Interviewer: The target is an acyl-CoA-binding protein from the Asgard group: MLITINPLIRNQNYGRKYSLSKGTNEIIKNEFEDAKLRSEKLSGLSTDVQLELYGLYKQALFGDVTGDRPGRMKVRARAKYDAWTSRKGMPKETAMQEYVKLINKLENSLKK

The starting minibinder is: SDEDDFVKFLAKILLAEESSYPGLPDGEDLPDDEESRRILEEGVRAVREEGMSKREAARRVMERVREYKRRRQ

Where do they meet?

Designer: The binder's first helix lies against target Thr47, Leu51, Val75 and Arg76. A long binder loop runs past target Gln50, Tyr54 and Lys80, then along Met73 to Ala77, and the second helix meets target Arg72 and Met73. All structures and outcomes here are model predictions, untested by experiment.

Interviewer: What does L14M do to complex formation?

Designer: It is predicted to leave it about the same, so the starting design remains the parent. Like leucine, methionine reaches from the first helix to target Val75 and Arg76. Elsewhere, binder Glu41 loses its salt bridge to target Arg72.

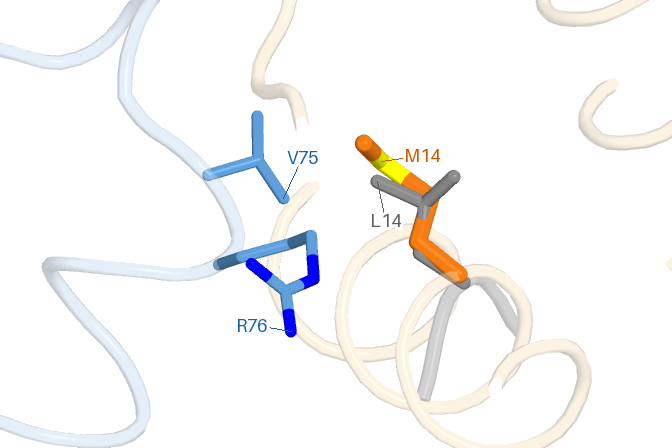
L14M beside target Val75 and Arg76, with the old side chain gray, the new one orange and target residues blue. Only one of the repeated predictions is pictured each time, with dashes for its possible hydrogen bonds; the description keeps to bonds found in a majority of the models.

Interviewer: Can you tell me whether or not D29L+E41K damages the interface?

Designer: Binding is predicted to suffer, and the mutant cannot be placed reliably. Leucine cannot replace the hydrogen bonds from binder Asp29 to the backbone of target Val75, Arg76 and Ala77, while E41K reverses the charge facing target Arg72. Either swap could be responsible.

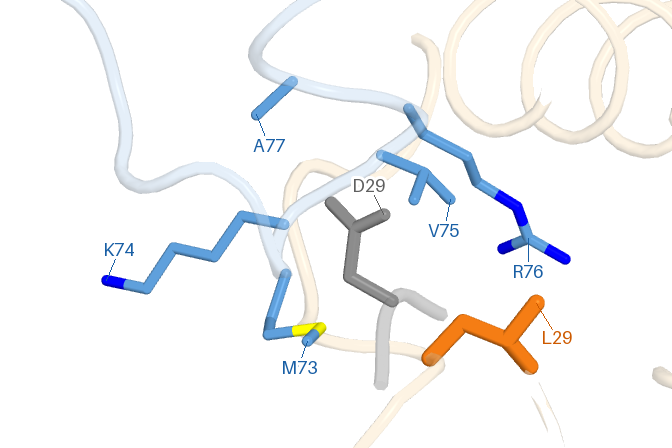
D29L beside target Met73 through Ala77.

Interviewer: Is binding increased, decreased or unchanged with L30M?

Designer: Decreased, in the prediction. Leu30 in the binder's loop rests against target Met73 and Val75, sharing a backbone hydrogen bond with Met73. Flexible methionine may brace the loop less well, but its position is too uncertain to tell.

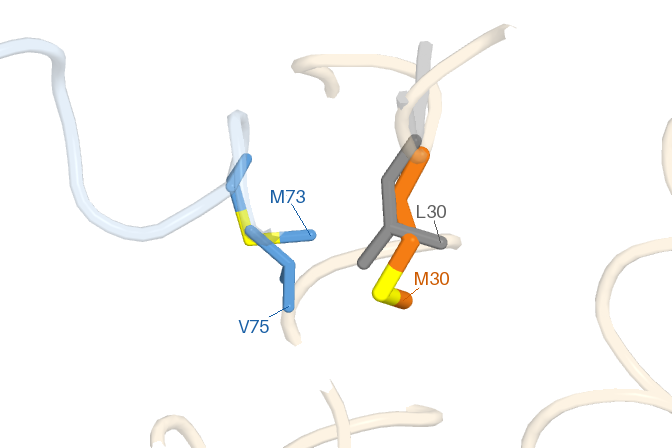
L30M beside target Met73 and Val75.

Interviewer: Which way does D32K shift affinity?

Designer: Downward; predicted affinity drops. Loop residue Asp32 lies against target Met73, and the mutant has no dependable placement. Added positive charge may be unwelcome near target Arg72 and Lys74.

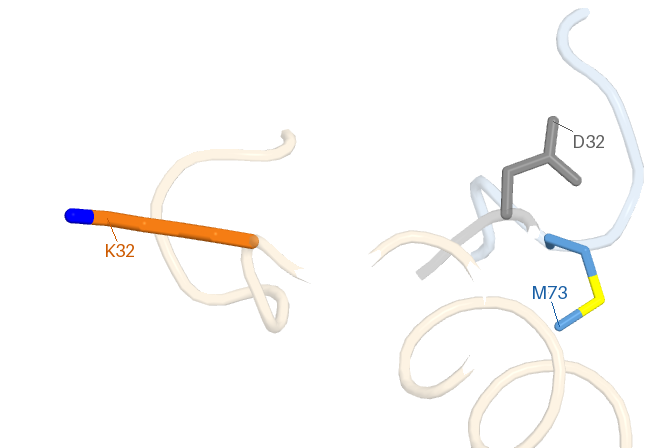
D32K laid onto the parent's pose, beside target Met73.

Interviewer: Does L40F make a weaker or a stronger binder?

Designer: A stronger one is predicted, and it becomes the parent. This second-helix position still touches target Arg72 and Met73, whose long side chains may suit a broad aromatic ring. The gain comes despite lost contacts from binder Leu14, Pro25 and Asp29 to target Arg76, Lys80 and Val75, respectively.

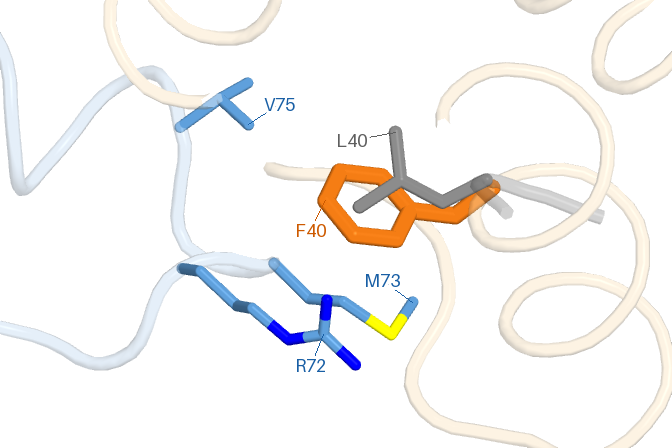
L40F beside target Arg72, Met73 and Val75.

Interviewer: Which binds more tightly, the V7S mutant or that parent?

Designer: The mutant is predicted to, so V7S is carried forward. Serine keeps the first helix's contact with target Val75. Binder Asp4 gains a salt bridge to target Arg69, and binder Leu14 and Leu30 pick up target Arg76 and Val75. Perhaps the smaller side chain lets its neighbours settle closer.

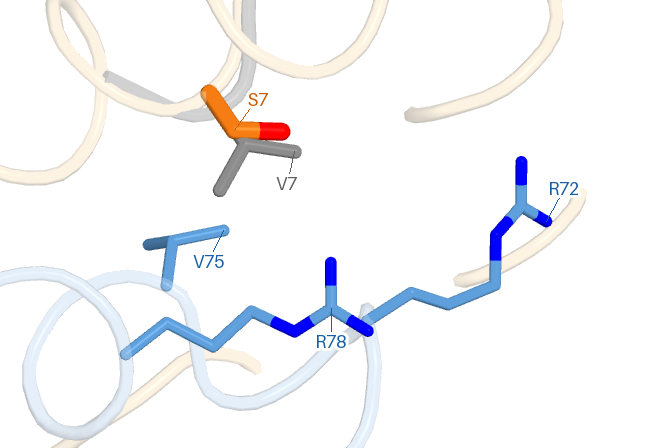
V7S beside target Arg72, Val75 and Arg78.

Interviewer: What is the outlook for complex formation with E3P?

Designer: It is predicted to be strongly disfavoured, with no clear bound arrangement. Proline removes the charge that pairs binder Glu3 with target Arg72, and might also alter the start of the helix.

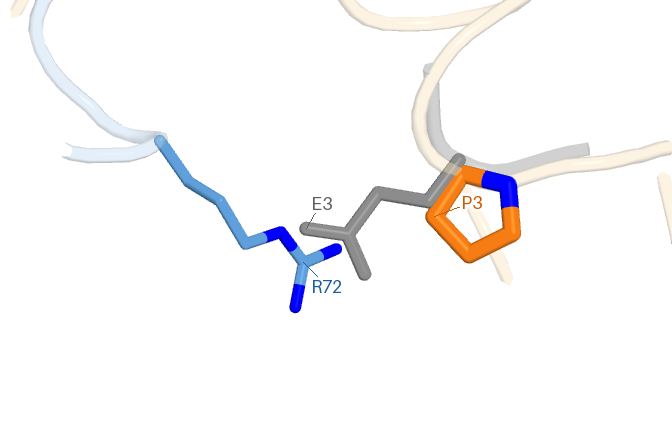
E3P beside target Arg72.

Interviewer: Does K12R+F40L help or harm the interface?

Designer: Binding is expected to suffer. Like lysine, binder Arg12 touches target Thr47 and pairs with Asp48, whereas binder Leu40 keeps target Met73 but loses Arg72. Undoing L40F is the likelier cause, though K12R is not isolated.

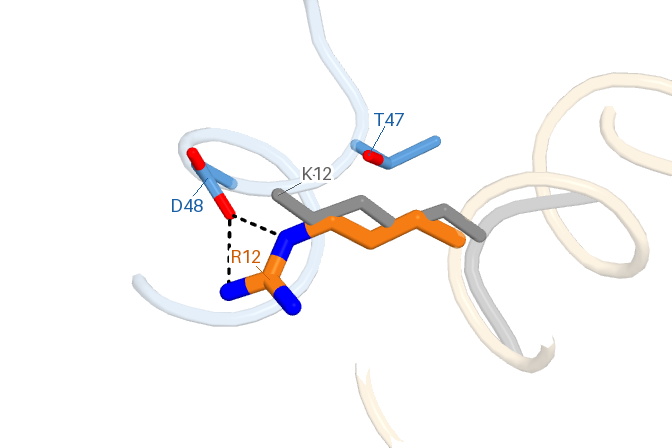
K12R beside target Thr47 and Asp48.

Interviewer: How would you classify binding with L14M+E28P?

Designer: Increased, by prediction, and both swaps join the parent. Binder Met14 touches target Val75 as well as Arg76, while loop position 28 only grazes Arg76 before and after. Binder Asp29 regains target Val75, and binder Phe40 loses target Arg72. Proline may stiffen the loop usefully, but L14M alone was neutral in a different parent, so neither swap can claim the credit.

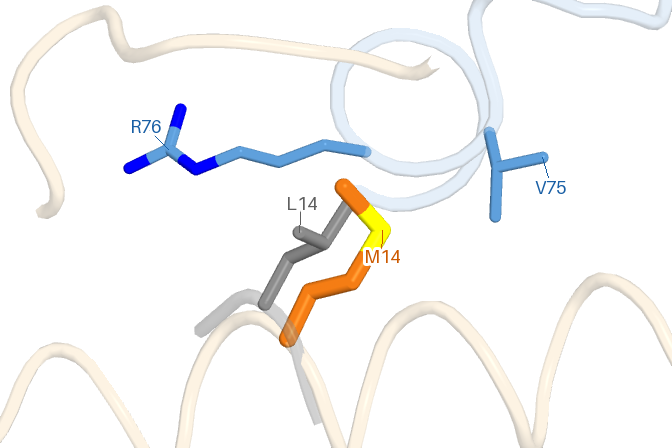
L14M beside target Val75 and Arg76.

Interviewer: In which direction does E3K+D32K move affinity?

Designer: Sharply downward in the model, with no trustworthy placement. Binder Glu3 pairs with target Arg72, and binder Asp32 touches target Met73. Two lysines there probably repel this positive stretch, and D32K is already unfavourable alone.

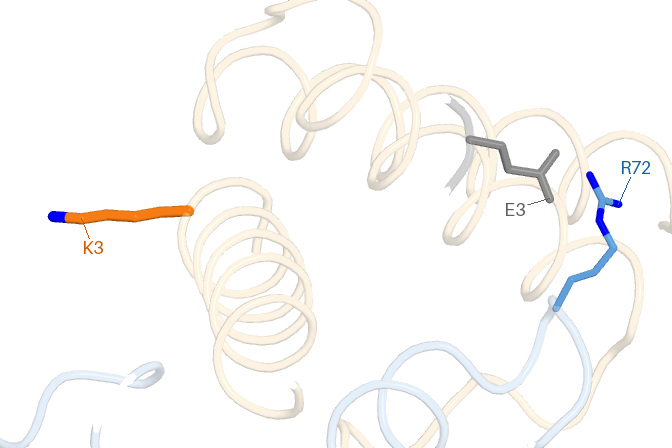
E3K laid onto the parent's pose, beside target Arg72.

Interviewer: I wonder whether L15D+G23S makes the binder weaker or stronger.

Designer: Much weaker, as computed, and its position is unresolved. Leu15 on the first helix nestles against target Thr47, Leu51 and Arg76, where burying aspartate is probably costly. Binder Gly23 only brushes target Tyr54, though serine could change the loop's shape.

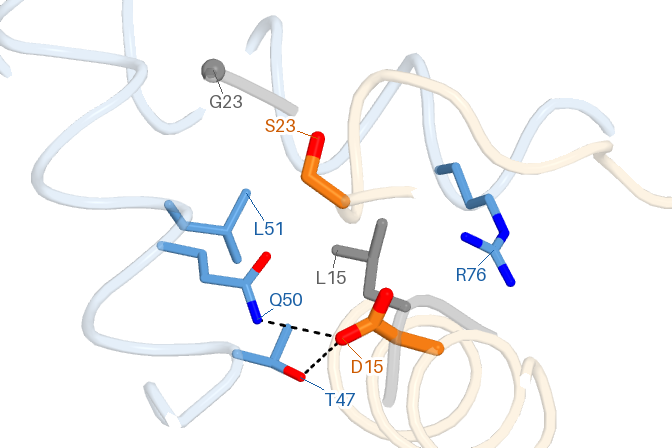
L15D+G23S with target Thr47, Gln50, Leu51 and Arg76.

Interviewer: Compare L15P+G27D with the parent: which binds more tightly?

Designer: The parent, by a wide predicted margin; the mutant finds no convincing fit. Proline removes the same leucine and may break the helix. Binder Gly27 hardly meets target Arg76, but its flexibility could matter too.

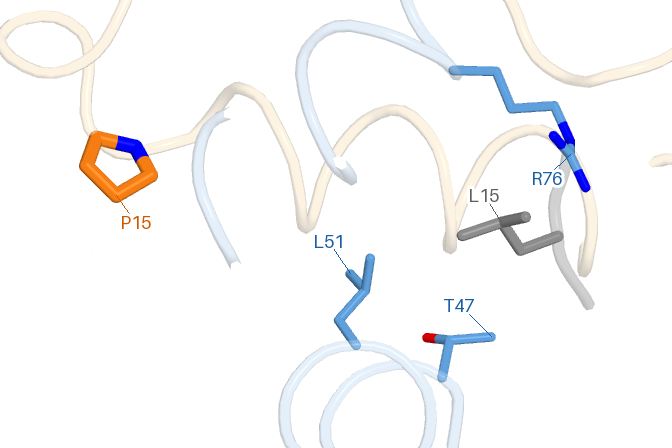
L15P laid onto the parent's pose, beside target Thr47, Leu51 and Arg76.

Interviewer: How does Y21R+D29W affect complex formation?

Designer: It is predicted to be heavily disfavoured, with no reliable bound structure. Binder Tyr21 lies against target Leu45, Gln50 and Leu53, a largely nonpolar patch that may not suit arginine. Bulky tryptophan cannot mimic Asp29's bonds to the target backbone. Both loop swaps may contribute.

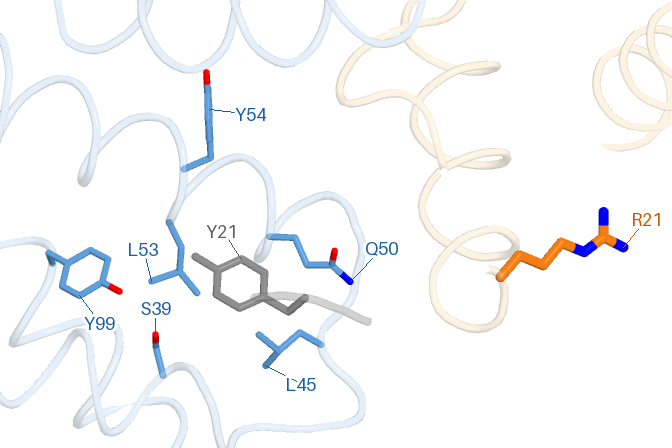
Y21R laid onto the parent's pose, near target Leu45, Gln50, Leu53 and Tyr54.

Interviewer: Can you say whether or not F40I damages the interface?

Designer: Binding is expected to suffer badly, and the mutant's placement is uncertain. Binder Phe40 rests on target Met73. Since leucine also trails phenylalanine, shape seems to count beyond being nonpolar; isoleucine is shorter than phenylalanine and branches near the backbone.

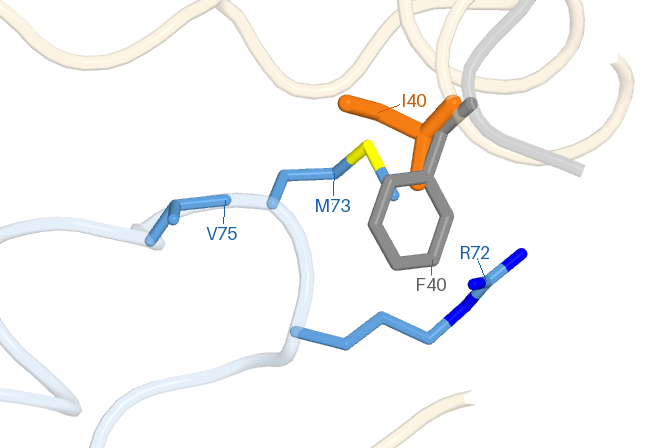
F40I beside target Arg72, Met73 and Val75.

Interviewer: Does Y21E leave binding increased, decreased or unchanged?

Designer: Greatly decreased, the model predicts. Glutamate gives up tyrosine's packing against target Leu45 and Leu53 and only skims Gln50, while binder Pro25 loses its backbone hydrogen bond to target Lys80. This lone swap suggests the patch prefers a large, uncharged side chain.

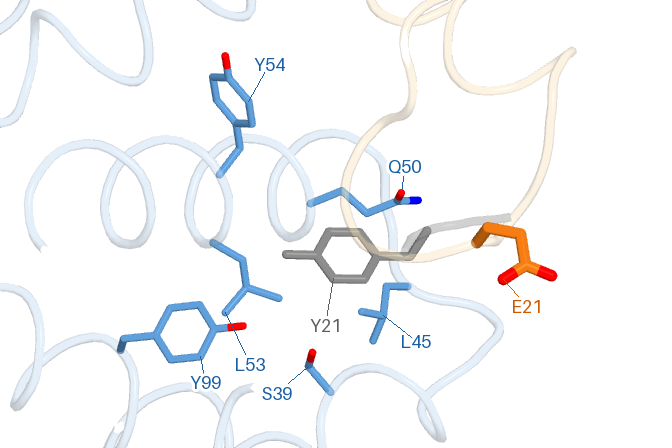
Y21E near target Leu45, Gln50, Leu53 and Tyr54.

Interviewer: Where does affinity go with E3A+D29E?

Designer: Predicted affinity falls steeply. Binder Ala3 loses the salt bridge to target Arg72, although binder Phe40 regains contact there. Binder Glu29 keeps the backbone hydrogen bonds but stops packing against target Val75. The lost salt bridge fits the other position 3 mutants, yet the longer acid at 29 may also cost something.

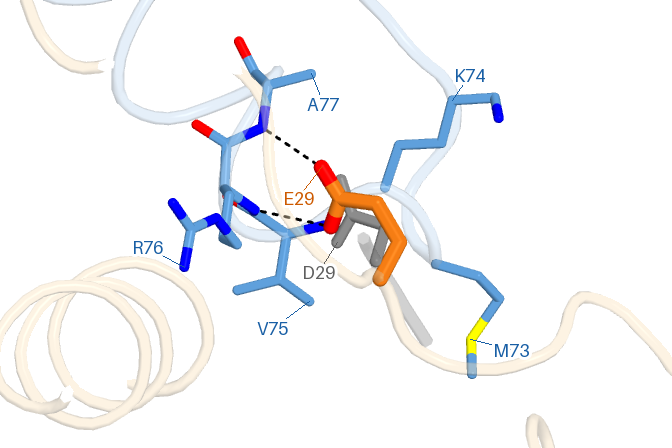
D29E beside target Met73 through Ala77.

Interviewer: Might you tell me whether K12R+D26M gives a weaker or a stronger binder?

Designer: A far weaker one is predicted, without a settled position on the target. Methionine cannot form the salt bridge from binder Asp26 to target Lys80. That is the likelier cause, since Arg12 keeps lysine's contacts in the earlier mutant, but neither swap appears alone.

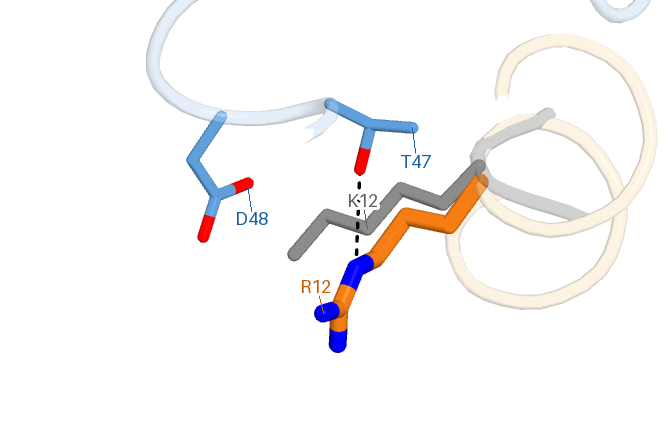
K12R beside target Thr47 and Asp48.

Interviewer: Which design is best overall?

Designer: V7S+L14M+E28P+L40F, which is predicted to bind far better than the start, with a confidently modelled interface. Its sequence is: SDEDDFSKFLAKIMLAEESSYPGLPDGPDLPDDEESRRIFEEGVRAVREEGMSKREAARRVMERVREYKRRRQ

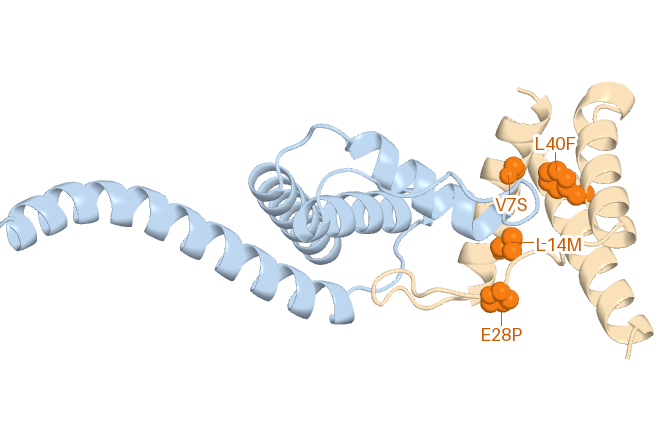
The final complex, with the target pale blue, the binder pale orange and the V7S+L14M+E28P+L40F side chains as orange spheres.

Interviewer: What does this target want from a binder?

Designer: The predictions favour acids facing its positive residues: binder Glu3 and Glu41 at target Arg72, Asp4 at Arg69 and Arg78, Glu18 at Arg76, and Asp26 at Lys80. Binder Asp29 holds the target backbone, and Asp32 sits by target Met73. Only Glu3 and Asp32 have support from single swaps; the others rest on paired swaps or contacts.

They also favour aromatic rings at binder positions 21 and 40, against target Leu45 and Leu53 and against Met73 respectively, with binder Leu15 and Leu24 covering target Leu51. Small serine suits position 7, and Met14 with Pro28 helps as a pair. They argue against reversing the acids' charge, putting charge at 15 or 21, placing proline at 3 or 15, and trading the ring at 40 for leucine or isoleucine.